# Fitting a minibinder to a DUF1858 domain, swap by swap

A proline, its side chain locked into a ring, sits among the helical residues of this binding site, with greasy and charged neighbours around it. The target is a DUF1858 domain-containing protein from Phyllobacteriaceae, and a 75-residue minibinder meets it with helix 2, helix 3 and the loop between them.

Target sequence: MKQRSSINPDMVVDEIMRKWPATVAVVLRHKMLCVGCPIGTFHTVTEACREHRVDEGDFLIELELTIRGER

Starting binder: SLNEITLEQAEEYFRVMENKFGIELTPYDEEIRAKMQEFIRKGFYEAAYVLAEELAKFMGLSESQVRELLRILEQ

All structures and effects described here come from computation, and none from experiment. Each variant is made from the running best, initially the starting binder, and compared with it. Swaps are always in the binder.

## Around the target's helices

The first variant combines Phe44 to Glu with Glu54 to Tyr. Phe44, in the loop, lies against the target's Arg18, while Glu54, on helix 3, rests on the target's Ala25. Honestly, the double mutant looks like a large step backward in predicted binding. The model cannot place it reliably on the target, so there are no new contacts to read, and neither swap can be blamed alone.

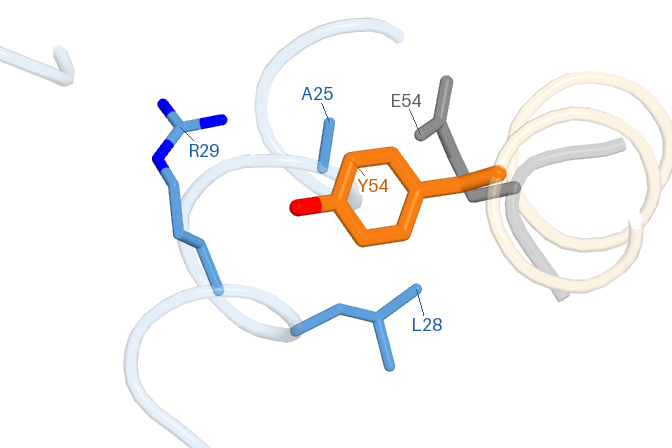
Glu54 to Tyr near the target's Ala25, Leu28 and Arg29, with the old side chain gray, the new one orange and target residues blue. Each close-up shows one of several predicted models, with close polar atoms joined by dashes; the text follows the consensus of the predictions, so the two can differ.

Next comes Glu31 to Trp, on helix 2, where the glutamate only grazes the target's Val35. The mutation is predicted to compromise affinity. The tryptophan reaches the target's Gly36, but a glycine offers little surface to bury so large a ring, which may be why the contact does not pay.

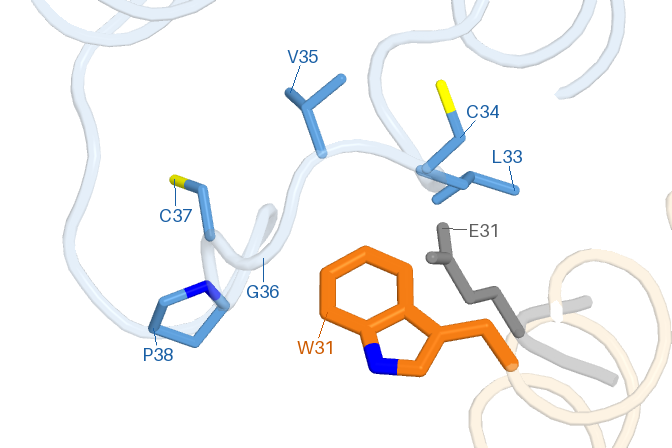
Glu31 to Trp beside the target's stretch from Leu33 to Pro38.

Ala47 to Arg replaces a small helix 3 residue that lightly touches the target's Met17, Pro21 and Val24. The change is expected to hurt binding badly. No dependable arrangement of the complex emerges. A long, charged side chain probably finds neither room nor a polar partner among those nonpolar residues.

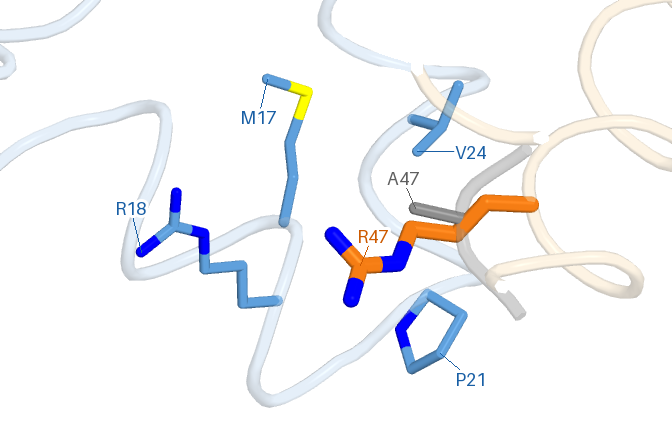
Ala47 to Arg facing the target's Met17, Arg18, Pro21 and Val24.

Tyr28 to Ile arrives together with Glu46 to Tyr. Tyr28, on helix 2, leans on the target's Leu28 and Lys31, and Glu46, on helix 3, covers its Pro21. Following these swaps, the target is predicted to be bound far worse than by the running best. The binder's placement is again uncertain, leaving the loss unexplained and the responsible swap unknown.

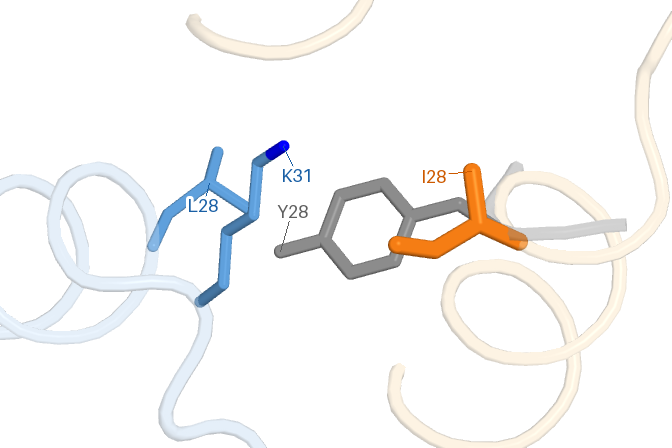
Tyr28 to Ile, overlaid on the running best's pose, near the target's Leu28 and Lys31.

Phe44 to Glu now appears alone, removing the ring that lies on the target's Arg18. Our model estimates that binding is essentially unchanged. Glu44 still rests against the arginine, though without a salt bridge, and the binder's Phe39 gains contact with the target's Val24. The loop evidently can do without an aromatic residue, which points to Tyr54, alone or in combination, as the trouble in the first variant.

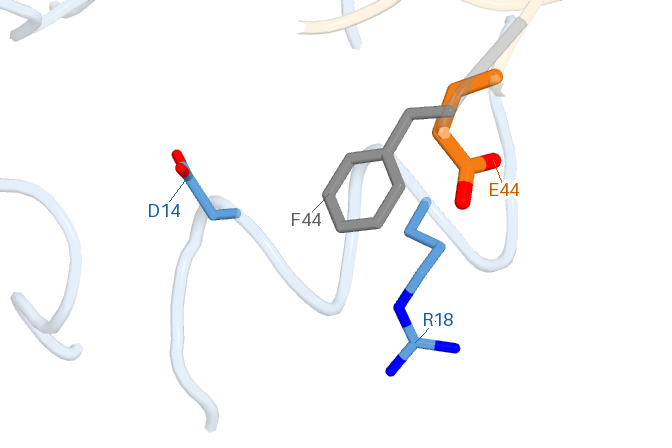
Phe44 to Glu beside the target's Asp14 and Arg18.

Glu54 to Asp keeps the charge but shortens the side chain resting on the target's Ala25. The modelled complex is likely looser than with the running best. Asp54 still touches Ala25 and adds a hydrogen bond to its backbone, while the binder's Ala34 meets the target's Val35. These gains do not explain the loss, though aspartate's poor fit to helices may contribute.

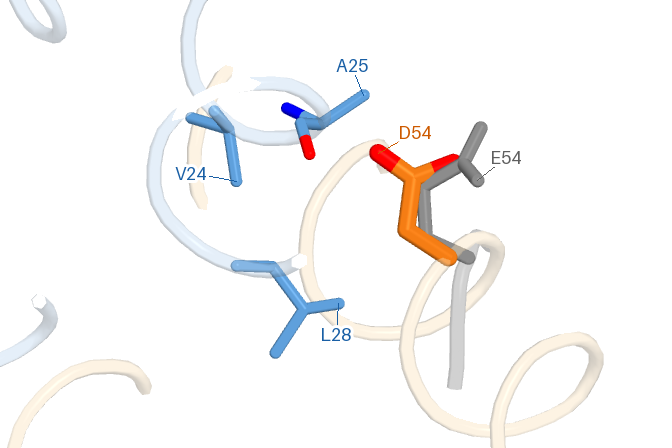
Glu54 to Asp near the target's Val24, Ala25 and Leu28.

Glu46 to His puts a ring where the glutamate covers the target's Pro21. Honestly, this mutant looks like a wash in the prediction. Histidine covers the same proline, suggesting that the contact depends on surface more than on negative charge.

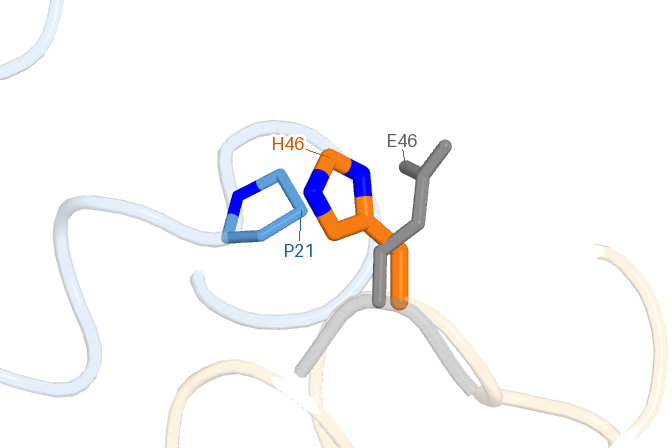
Glu46 to His against the target's Pro21.

Another variant pairs Tyr28 to Glu with Val50 to Ile. The tyrosine contacts the target's Leu28 and Lys31, and the valine its Pro21 and Val24. Together the mutations are predicted to spare affinity. Glu28 merely brushes Lys31, whereas Ile50 keeps both of valine's partners. Both swaps may be harmless, or they may offset each other. The starting binder remains the running best.

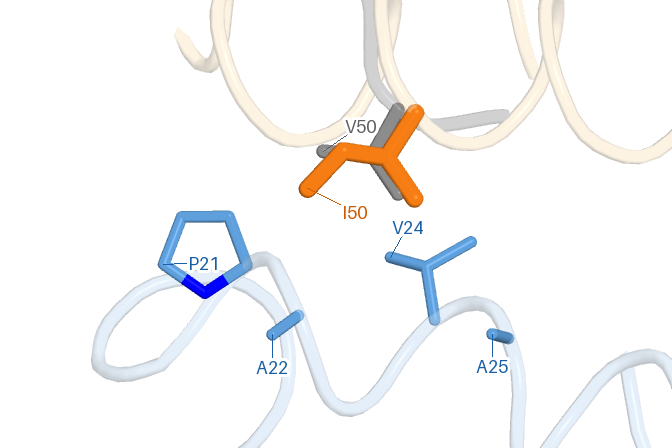
Val50 to Ile among the target's Pro21, Ala22, Val24 and Ala25.

## The Asp14 to Pro21 stretch of the target

Lys42 to Asp reverses a charge on helix 2, where the lysine has no lasting contact with the target. The change helps predicted binding, and this variant becomes the running best. Asp42 lies against the target's Arg18 and forms a salt bridge with it. The binder's Phe39 also reaches Arg18 and its Ile32 meets the target's Leu33, although its Lys35 now sits near the like-charged arginine. The likely gain comes from giving Arg18 an acidic partner in place of another positive charge.

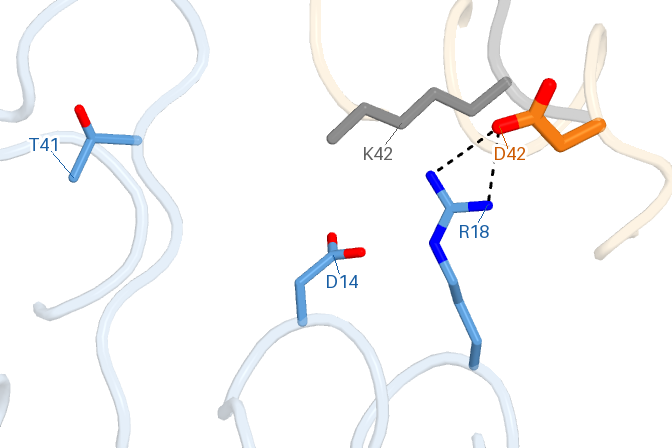
Lys42 to Asp near the target's Asp14, Arg18 and Thr41.

With Asp42 carried forward, Glu38 to Leu is combined with Ala47 to Leu. Glu38 sits near the target's like-charged Asp14 but also bridges to its Arg18, and Ala47 rests on its Pro21. Following these swaps, the target is expected to be bound worse than by the running best. Leu38 finds the target's Val35, and Leu47 spreads across Met17, Arg18, Pro21 and Val24. The binder's Tyr28 and Ala34 gain contacts too, but its Phe39 loses Met17 and Arg18. The missing salt bridge or crowding by Leu47 could each outweigh the added packing.

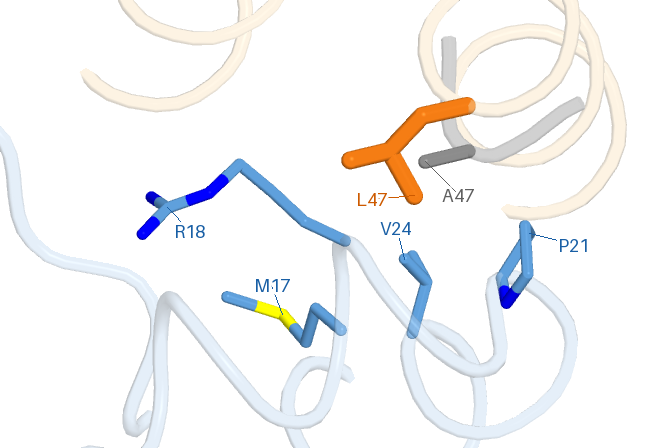
Ala47 to Leu facing the target's Met17, Arg18, Pro21 and Val24.

Glu46 to Met offers the target's Pro21 a flexible, nonpolar neighbour in place of the acid. Our model estimates that the swap makes no real difference to binding. Methionine keeps the proline contact, while the binder's Ala47 loses its own. As with histidine, the charge here seems dispensable, and Glu46 stays.

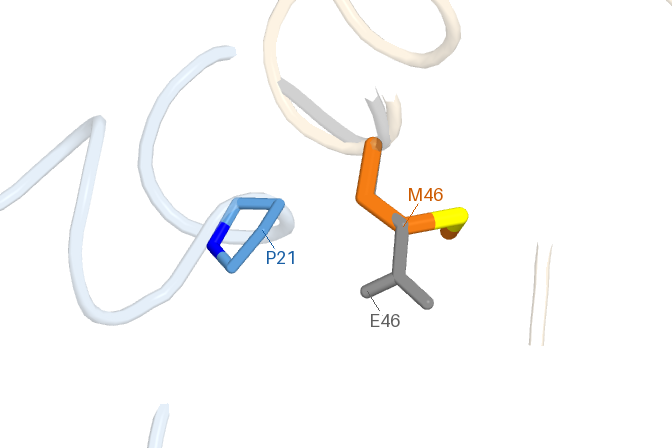
Glu46 to Met against the target's Pro21.

## The target's Leu28 and the neighbouring loop

Phe58 to Gln alters a helix 3 residue whose ring makes no consistent contact with the target. The modelled complex is likely tighter than with the running best, so Gln58 is kept alongside Asp42. Glutamine only skims the target's Leu28 and Arg29, and the binder's Ala47 slips off Pro21, so the contacts explain little. A polar side chain may simply suit this edge better than an unused hydrophobic ring.

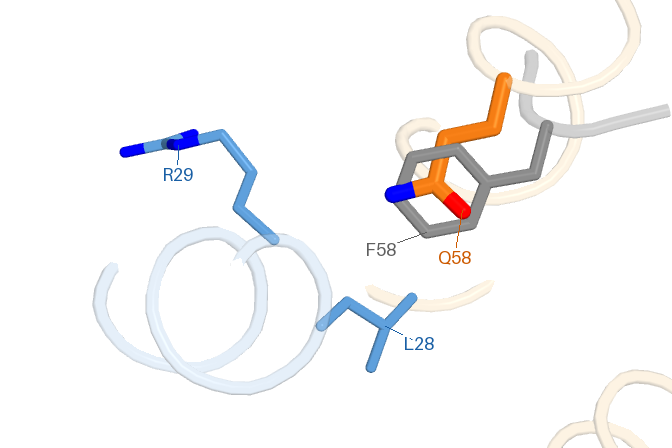
Phe58 to Gln near the target's Leu28 and Arg29.

Glu31 to Ala comes with Phe44 to Asp. Glu31 grazes the target's Leu33 and Val35, and Phe44 still lies on its Arg18. Honestly, the computed result looks like a wash, and neither swap is kept. Ala31 settles on Val35, Asp44 forms a salt bridge with Arg18, and the binder's Tyr28 and Gln58 gain hydrogen bonds to the target's backbone. However, the binder's Asp42 loses its packing against Arg18, so the acids may be competing for one partner.

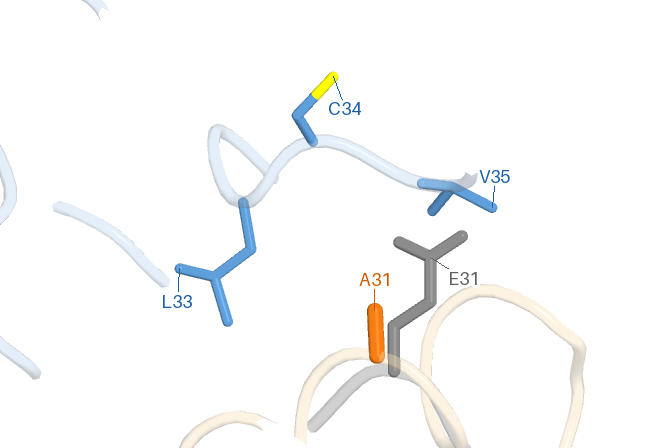
Glu31 to Ala beside the target's Leu33, Cys34 and Val35.

Tyr28 to Glu is then made alone. In the running best, the tyrosine lies on the target's Lys31 and Leu33 and hydrogen-bonds to the backbone of Leu33. The mutation is predicted to leave affinity about where it is, and Tyr28 stays. Glu28 trades those contacts for one with the target's Val35. The tyrosine apparently contributes less than its close fit suggests.

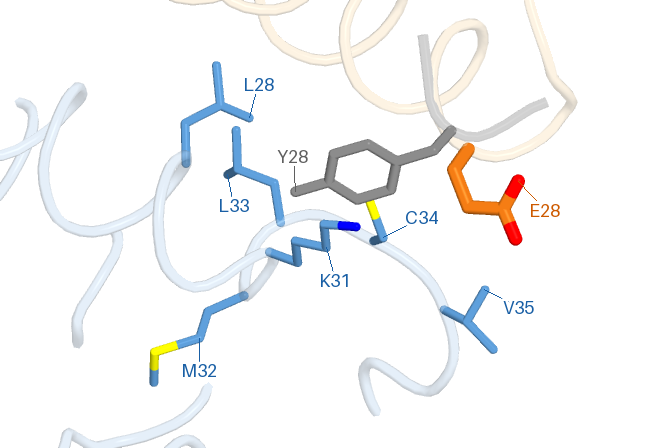
Tyr28 to Glu near the target's Leu28 and its loop from Lys31 to Val35.

Leu51 to Ala and Glu54 to Trp change neighbouring turns of helix 3. Leu51 contacts the target's Val24 and Leu28, and Glu54 now touches its Ala25 and Leu28. The combined change helps predicted binding, and both swaps join the running best. Trp54 stretches over Ala25, Leu28 and Arg29, while Ala51 keeps only a light touch on leucine's former partners. The binder's Tyr28 also hydrogen-bonds to the backbone of Leu28, and its Phe39 reaches Val24. Alanine may make room for the large ring, which would fit the poor showing of the variant with Tyr54 beside Leu51, but neither swap is tested alone.

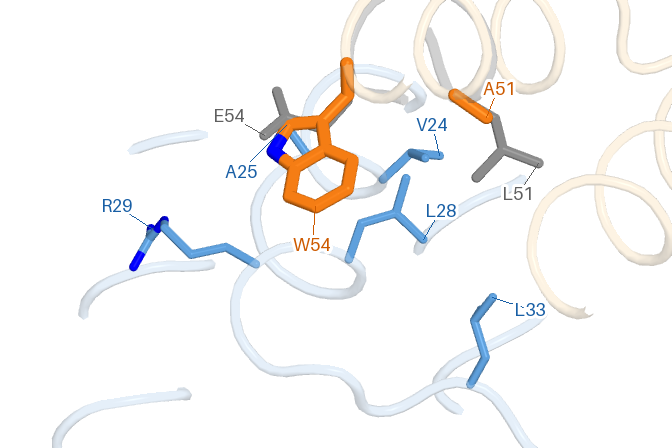
Leu51 to Ala and Glu54 to Trp near the target's Val24, Ala25, Leu28 and Arg29.

Glu31 to Ala returns, this time with Phe44 to Glu. Here Glu31 rests on the target's Val35 and Phe44 on its Arg18. Following these swaps, the target is expected to be bound about as well as by the running best, so neither is kept. Ala31 only brushes the target's Leu33 and Val35, and Glu44 stays against Arg18. The binder's Tyr28 adds backbone hydrogen bonds to the target's Met32 and Leu33, and its Val50 reaches Ala22. Both swapped positions again appear tolerant of these substitutions.

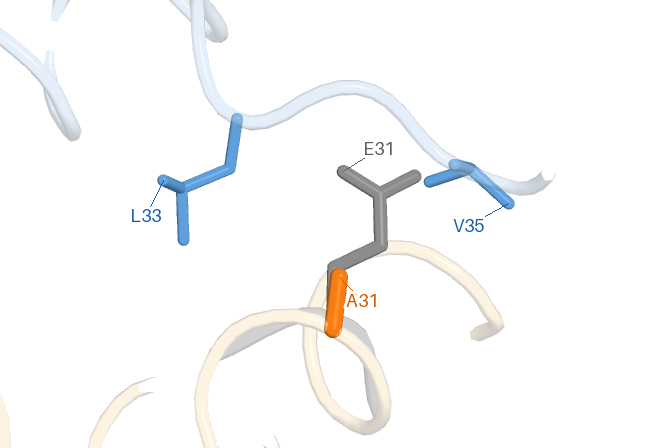
Glu31 to Ala beside the target's Leu33 and Val35.

## The whole interface

The best design overall carries Lys42 to Asp, Leu51 to Ala, Glu54 to Trp and Phe58 to Gln. It is predicted to bind far better than the starting binder, and its interface is modelled with confidence.

Final binder: SLNEITLEQAEEYFRVMENKFGIELTPYDEEIRAKMQEFIRDGFYEAAYVAAEWLAKQMGLSESQVRELLRILEQ

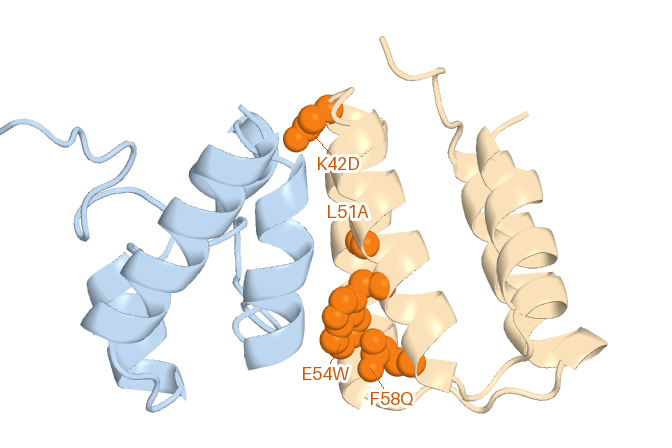
The final complex, with the target pale blue, the binder pale orange and the side chains that differ from the start as orange spheres.

The predictions favor a binder with a nonpolar centre and polar edges. In the modelled complex, Ile32 covers the target's Leu28 and Leu33, Phe39 its Met17, Arg18 and Val24, and Val50 its Pro21 and Val24, while Lys35 pairs with its Asp14. Of these binder positions, only 50 is varied. The preferred additions are an aspartate at 42 for the target's Arg18, a polar glutamine at 58, and a tryptophan at 54 together with a small residue at 51.

Binder positions 28, 44 and 46 touch the target yet accept some quite different side chains with no predicted gain or loss. The predictions favor keeping position 47 small, and they argue against Trp31, Asp54, Tyr54 beside Leu51, Ile28 combined with Tyr46, and Leu38 combined with Leu47. Extra contacts alone are a poor guide on this surface, since several variants gain them with no rise in predicted affinity.